# Nanobody variants against adenosylcobinamide kinase

The target was adenosylcobinamide kinase from Fretibacterium.

Target sequence: MHLIIGGRYSGKRAYALTLFPEGVQVLICDLAREQPEAVTEAGLAINLQEAVRTLLRRDTDATEFFTARLERLRHSVLVGDEVGSGVVPVDPFERLWRDETGFLYQMLAREAERVDRVWAGIPTRLKG

Starting nanobody, with both chains numbered sequentially: QVQLVETGGGLVQPGGSLRLSCTASGFTFSDYPMYWVRQAPGKGLEWLSEITAKGRTISYADSVKGRFTISRDNAKNTLYLQMNSLQPDDTAVYFCAKGKDGHSDLSLENFYWGQGTQVTVSS

Co-folded model of the target and the binder:
């Protein structure tokens, strides 16, 4: 499993696509527009932080959801936005979402073979 | 076929209270967040409140905080809005809403809506 994190507009998706061989069709799961269960159906999943939002709205623990699927994700590339920068949200849901996304990223980073951070289009390897 | 039916609207004096109900069918109600939204005459839609599937997290728009209370009864497939301290500016059609599957944004096209119930606050 390969985890890629970075800010919005950091070039994370473009970087993730370079990890796949030229001429291979990459099935992409967009977790902002698909059910979180679809994460195991594609080699590349983007907007990982939005799956956390959807799962929290279902009152489902996001870390438990992904932990149960780790074997099926072992060859996947997962891409998510960094969260928790800037002003602490007043909205209780947004605060919970930031915290739970952080917990998910900690678990995924422990289980991933490779972790990259992308800033301004420049990937930096954090693990692997 | 998602169906949402709002009831409980009516005419009320300023400072009064109403309780709205929304009966849901065509989906597993207890698995989805639910929303209250209103539309005042000649105005756009205003998001009022969100409740998560089991009721663990609730959010309100600033315009209704402290006056309105969202709740749900998952055994009865029913969403509620208790409205207290009603003012003339609360006059609107009130809708309950359910998001379409797999959409995390709150864009209008990504929601199923009920027919709405009219609330009129006037002296």
């Amino acid at each position: 499993m390969h985890l890629i994190i970075g800010g919005r507009y950091s070039g994370k998706r473009a970087y993730a696509l370079t990890l796949f061989p030229e001429g291979v069709q990459v099935l992409i799961c967009d977790l902002a527009r698909e059910q979180p269960e679809a994460v195991t159906e594609a080699g590349l999943a983007i907007n990982l932080q939005e799956a956390v939002r959807t799962l929290l709205r279902r009152d489902t623990d996001a870390t438990e959801f992904f932990t149960a699927r780790l074997e099926r994700l072992r060859h996947s590339v997962l891409v998510g936005d960094e969260v928790g920068s800037g002003v602490v949200p007043v909205d209780p849901f947004e605060r919970l979402w930031r915290d739970e996304t952080g917990f998910l990223y900690q678990m995924l980073a422990r289980e991933a073979e490779r972790v990259d951070r992308v800033w301004a289009g420049i990937p930096t390897r954090l693990k692997g | 076929q998602v169906q949402l039916v709002e009831t409980g609207g009516g005419l009320v004096q300023p400072g009064g209270s109403l309780r709205l109900s929304c009966t849901a069918s065509g989906f597993t109600f207890s698995d989805y967040p639910m929303y209250w939204v209103r539309q005042a005459p000649g105005k756009g839609l205003e998001w009022l409140s969100e409740i998560t599937a089991k009721g663990r997290t609730i959010s309100y728009a600033d315009s209704v905080k402290g006056r309105f209370t969202i709740s749900r009864d998952n055994a009865k497939n029913t969403l509620y809005l208790q409205m207290n301290s009603l003012q003339p500016d609360d006059t609107a059609v009130y809708f309950c809403a359910k998001g379409k599957d797999g959409h995390s944004d709150l864009s209008l096209e990504n929601f199923y809506w009920g027919q709405g119930t009219q609330v009129t606050v006037s002296s």

No experiment stands behind the structures or binding outcomes described here; all are computed predictions.

## 1. A53->G

Of the starting design and the A53->G variant, the better predicted binder was the starting design, by far. In the binder's CDR2, A53 had packed against target R58 and made backbone hydrogen bonds to target R57 and D59. With glycine, no reliable complex emerged, perhaps because losing the methyl group both removed packing and loosened the loop.

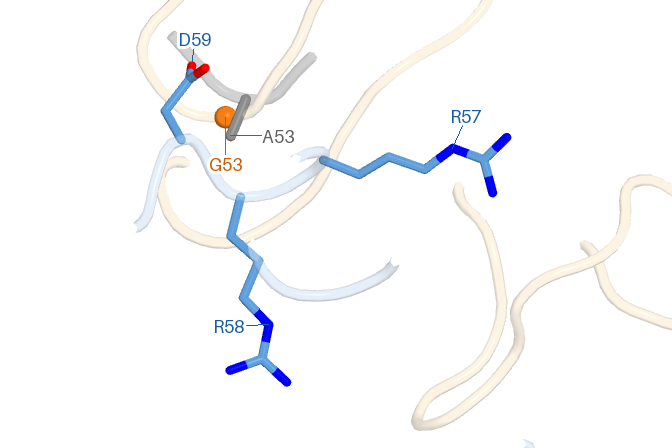
A53->G beside target R57, R58 and D59, with the old side chain gray, the new one orange and target residues blue. Dashes in these pictures mark polar contacts in a single prediction; the text follows the consensus of the predictions, so the two can differ.

## 2. E50->T

The E50->T form of the binder was predicted to grip the target far less tightly. Binder E50 had formed a salt bridge with target R57, and the variant could not be placed with confidence. Threonine, short and neutral, presumably could not replace that charge pairing.

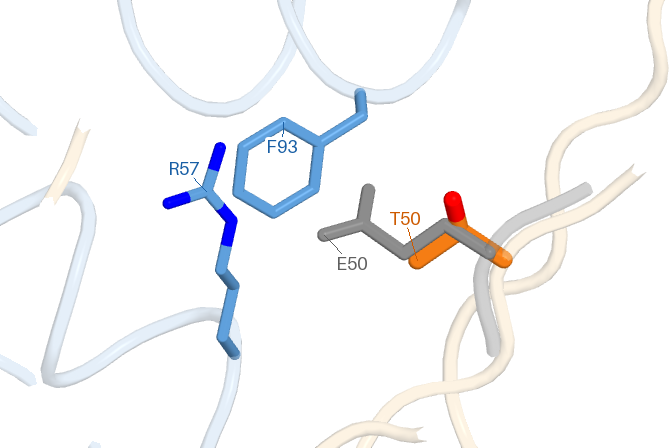
Binder E50->T with target R57 and F93.

## 3. H103->P

With H103->P, the result was a tighter predicted binder than the running best, and the mutation was carried forward. Both residues at this CDR3 position only grazed target A32 and R33, and binder G102 actually lost its backbone hydrogen bonds to target R33 and E34. The contacts did not explain the gain, though proline may have stiffened the loop.

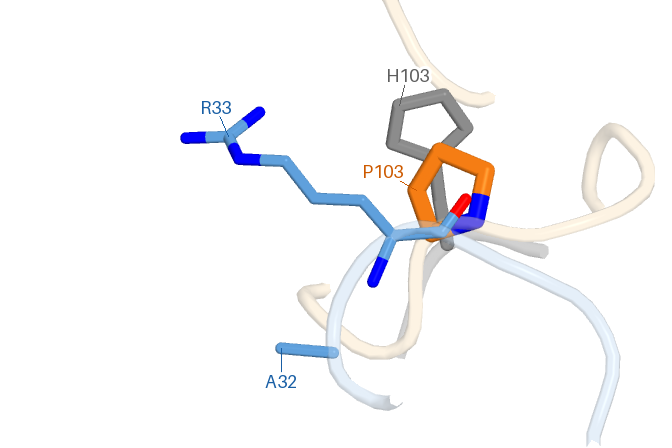
H103->P with target A32 and R33.

## 4. A53->E

Between the running best and the A53->E variant, the prediction strongly favored the running best. The alanine's contacts with target R57, R58 and D59 gave way to an uncertain binding mode. Together with the glycine result, this suggested a snug site that suited a methyl group but not a long, charged side chain.

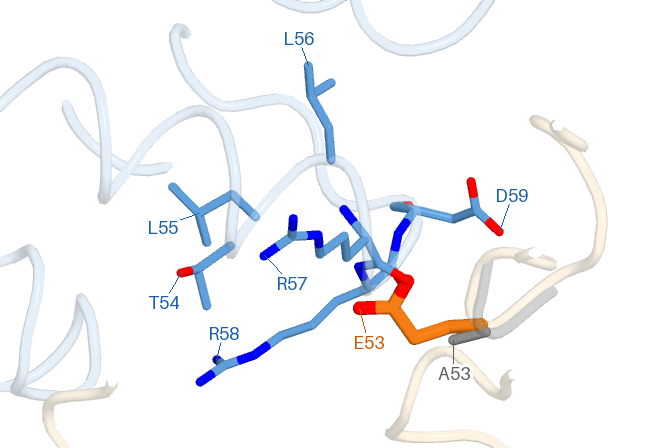
A53->E laid onto the earlier design's pose, with target residues T54 through D59.

## 5. T57->V

The T57->V form held the target less tightly in the model. Valine packed against target F93 as threonine had, but neighboring binder R56 lost its hydrogen bonds with target D59. Since the two side chains are similar in shape, threonine's hydroxyl may have helped keep CDR2 aligned.

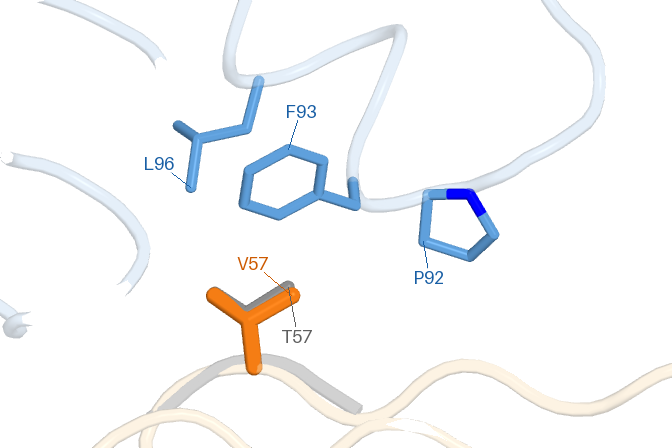
T57->V with target P92, F93 and L96.

## 6. G55->H

Next came G55->H, which gave a looser predicted binder than the running best. The backbone hydrogen bond to target D59 survived, so the contacts offered no explanation. The turn may favor backbone angles that glycine adopts more easily than other residues.

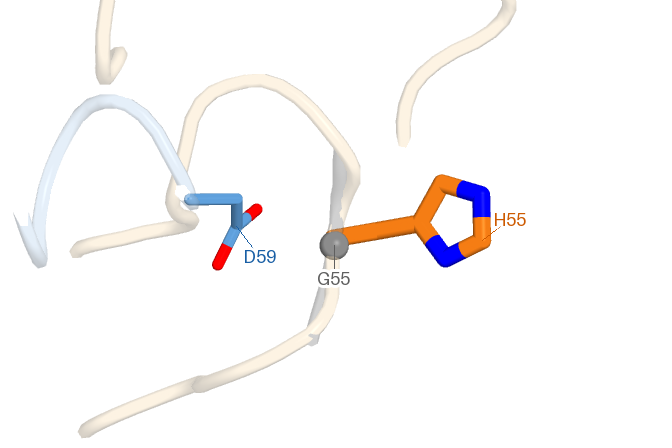
G55->H with target D59.

## 7. P33->A

Of the running best and the P33->A variant, the better modelled binder was the variant, which became the running best. Alanine kept proline's packing against target R57, and binder Y35, also in CDR1, gained a hydrogen bond to that arginine. Removing the ring may have given the tyrosine enough freedom to reach it.

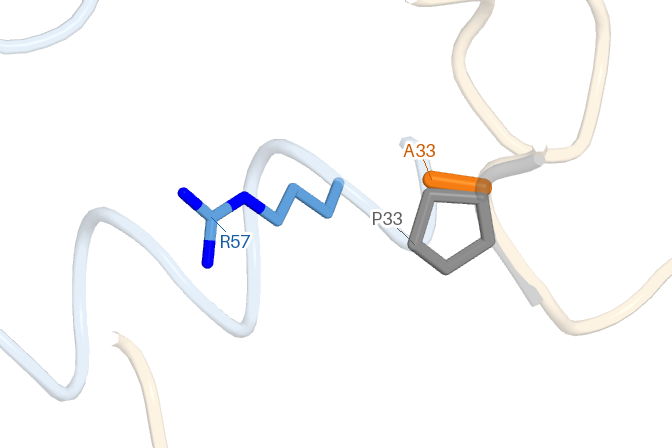
P33->A with target R57.

## 8. T52->N

The T52->N form was expected to grip the target much more weakly. Binder T52 had packed against target R57 and F93 while hydrogen bonding to D59; asparagine yielded no dependable pose. Its flat amide can also form hydrogen bonds, but probably could not reproduce threonine's compact pairing of methyl and hydroxyl.

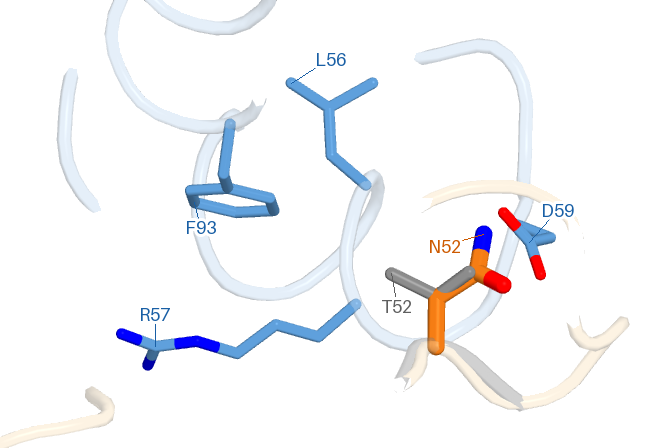
T52->N laid onto the earlier design's pose, with target L56, R57, D59 and F93.

## 9. G99->L

For G99->L, predicted binding was about as tight as that of the running best, which stayed unchanged. Glycine had made no lasting target contact, and leucine only brushed target R57, while binder S104 lost a hydrogen bond to the backbone of target A32. The added bulk apparently found little to pack against.

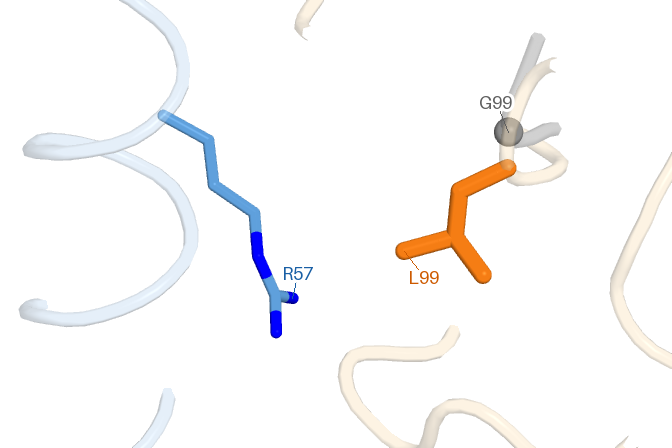
G99->L with target R57.

## 10. S104->G

Set against the S104->G variant, the running best was much the better predicted binder. Serine had hydrogen bonded to target A32 and E50 and packed against the latter; glycine kept only the backbone bond to target R57. Binder P103 gained packing on target A32, and binder D101 traded a side-chain bond to target Q35 for a backbone one. These shifts seemingly could not replace serine as the anchor of CDR3.

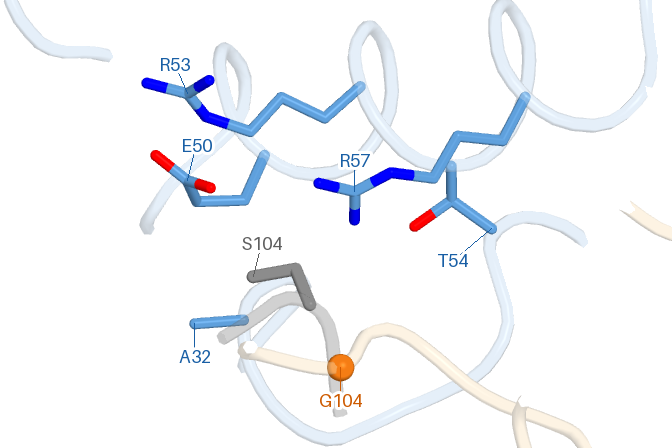
S104->G with target A32, E50, R53, T54 and R57.

## 11. E50->A

The E50->A form of the binder had a far weaker computed grip. Alanine could not make the salt bridge to target R57, and no convincing complex was found. Two different neutral replacements had now fared alike, pointing to a need for the carboxylate.

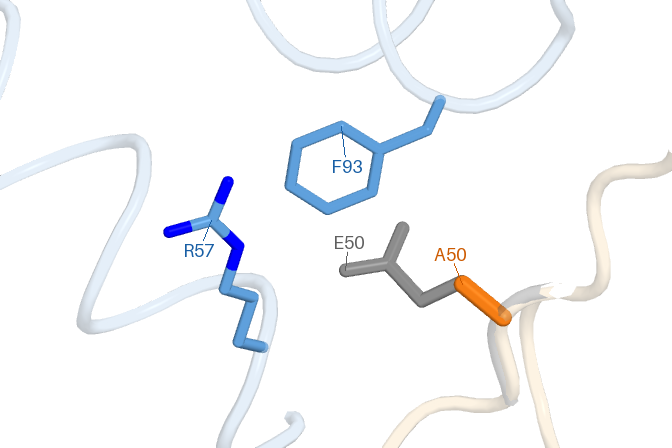
Binder E50->A laid onto the earlier design's pose, with target R57 and F93.

## 12. R56->Q

The R56->Q mutation gave a binder predicted to be about as tight as the running best, and it was not kept. Glutamine retained the packing and its own backbone's hydrogen bond to target D59, but lost the bond from the arginine side chain to that residue's backbone. That bond appeared to contribute little.

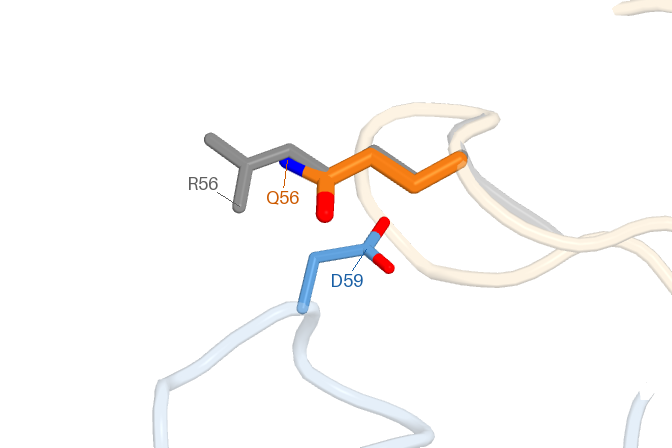
R56->Q with target D59.

## 13. R56->K

Of the running best and the R56->K variant, neither was clearly the better predicted binder, so arginine stayed. Lysine kept and lost the same contacts with target D59 as glutamine had. Their similar outcomes suggested that backbone placement mattered more here than charge.

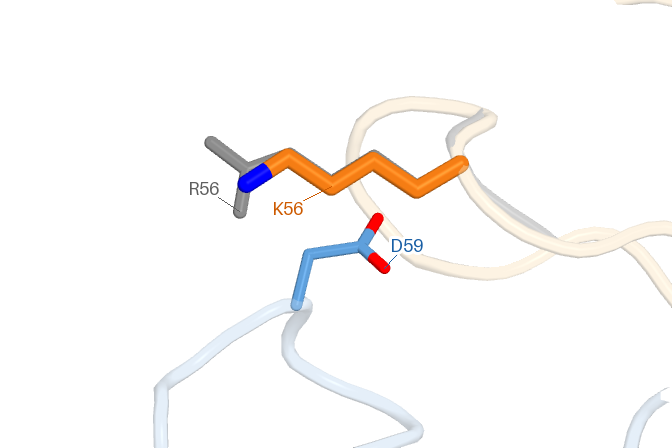
R56->K with target D59.

## 14. G55->R

The G55->R form was modelled as holding the target far less tightly. Glycine's backbone had bonded to target D59, whereas the variant had no well-defined pose. Arginine might seem a natural partner for aspartate, but as with histidine, the turn probably accommodated a large side chain poorly.

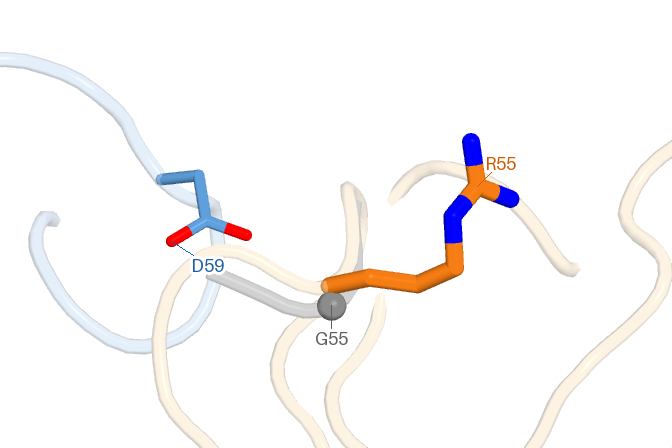
G55->R with target D59.

## 15. L108->P

With L108->P, the binder was predicted to be tighter than the running best, and the mutation was retained. Neither residue made steady contact with the target, so the interface did not account for the gain. Proline may have restricted CDR3 to shapes suited to binding.

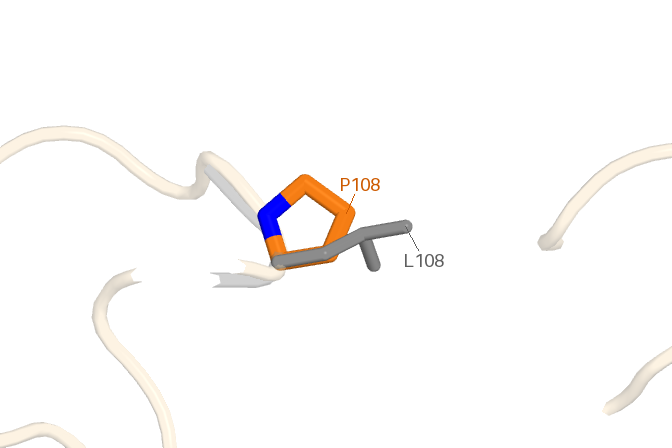
L108->P, with no target residue close enough to be drawn.

## 16. S59->F

Between the running best and the S59->F variant, the running best was the better computed binder by a wide margin. Binder S59 had hydrogen bonded to target D91, and with phenylalanine the complex became uncertain. The ring could not supply that bond and may have crowded the target loop.

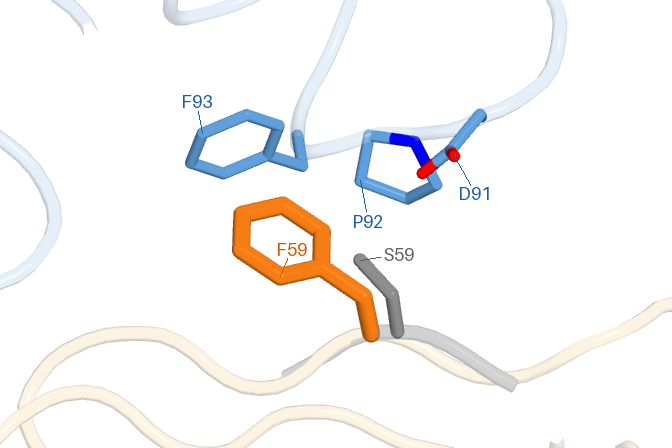
S59->F with target D91, P92 and F93.

## 17. L106->M

The L106->M form was predicted to grip about as tightly as the running best and was not carried forward. Both side chains only skimmed target R57, consistent with a peripheral position that tolerated a similar hydrophobic residue.

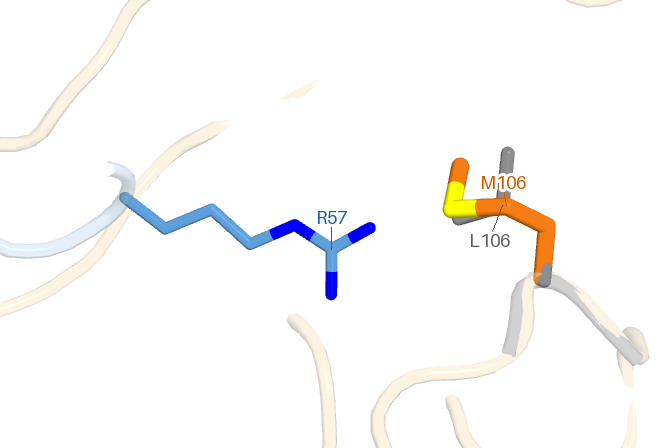
L106->M with target R57.

## The overall best and what the target favors

The best design combined P33->A, H103->P and L108->P. It had a confidently modelled interface and was predicted to bind far better than the start.

Final sequence: QVQLVETGGGLVQPGGSLRLSCTASGFTFSDYAMYWVRQAPGKGLEWLSEITAKGRTISYADSVKGRFTISRDNAKNTLYLQMNSLQPDDTAVYFCAKGKDGPSDLSPENFYWGQGTQVTVSS

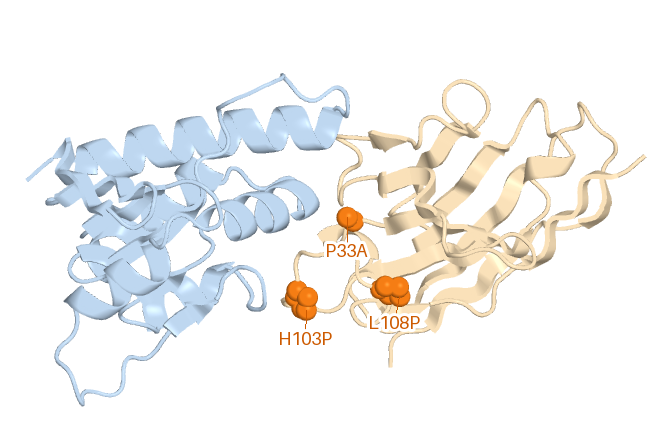
The final complex, with the target pale blue, the binder pale orange and side chains that differ from the start as orange spheres.

The predictions favored a binder that surrounded target R57, with an acidic side chain at binder position 50, compact packing from A33 and T52, and a hydrogen bond from Y35. Along target D59, they favored a CDR2 turn that bonded largely through its backbone, with alanine at 53 and glycine at 55. Small hydroxyl-bearing residues suited the other anchors: binder T52 and T57 against target F93, binder S59 against target D91, and binder S104 against target A32 and E50.

Proline was preferred at binder positions 103 and 108 despite little or no direct contact, while positions 56, 99 and 106 tolerated the replacements tried. The predictions argued against neutralizing binder E50, adding bulk at 53, 55 or 59, trimming 53 or 104 to glycine, or exchanging the threonines at 52 and 57 even for residues of similar size.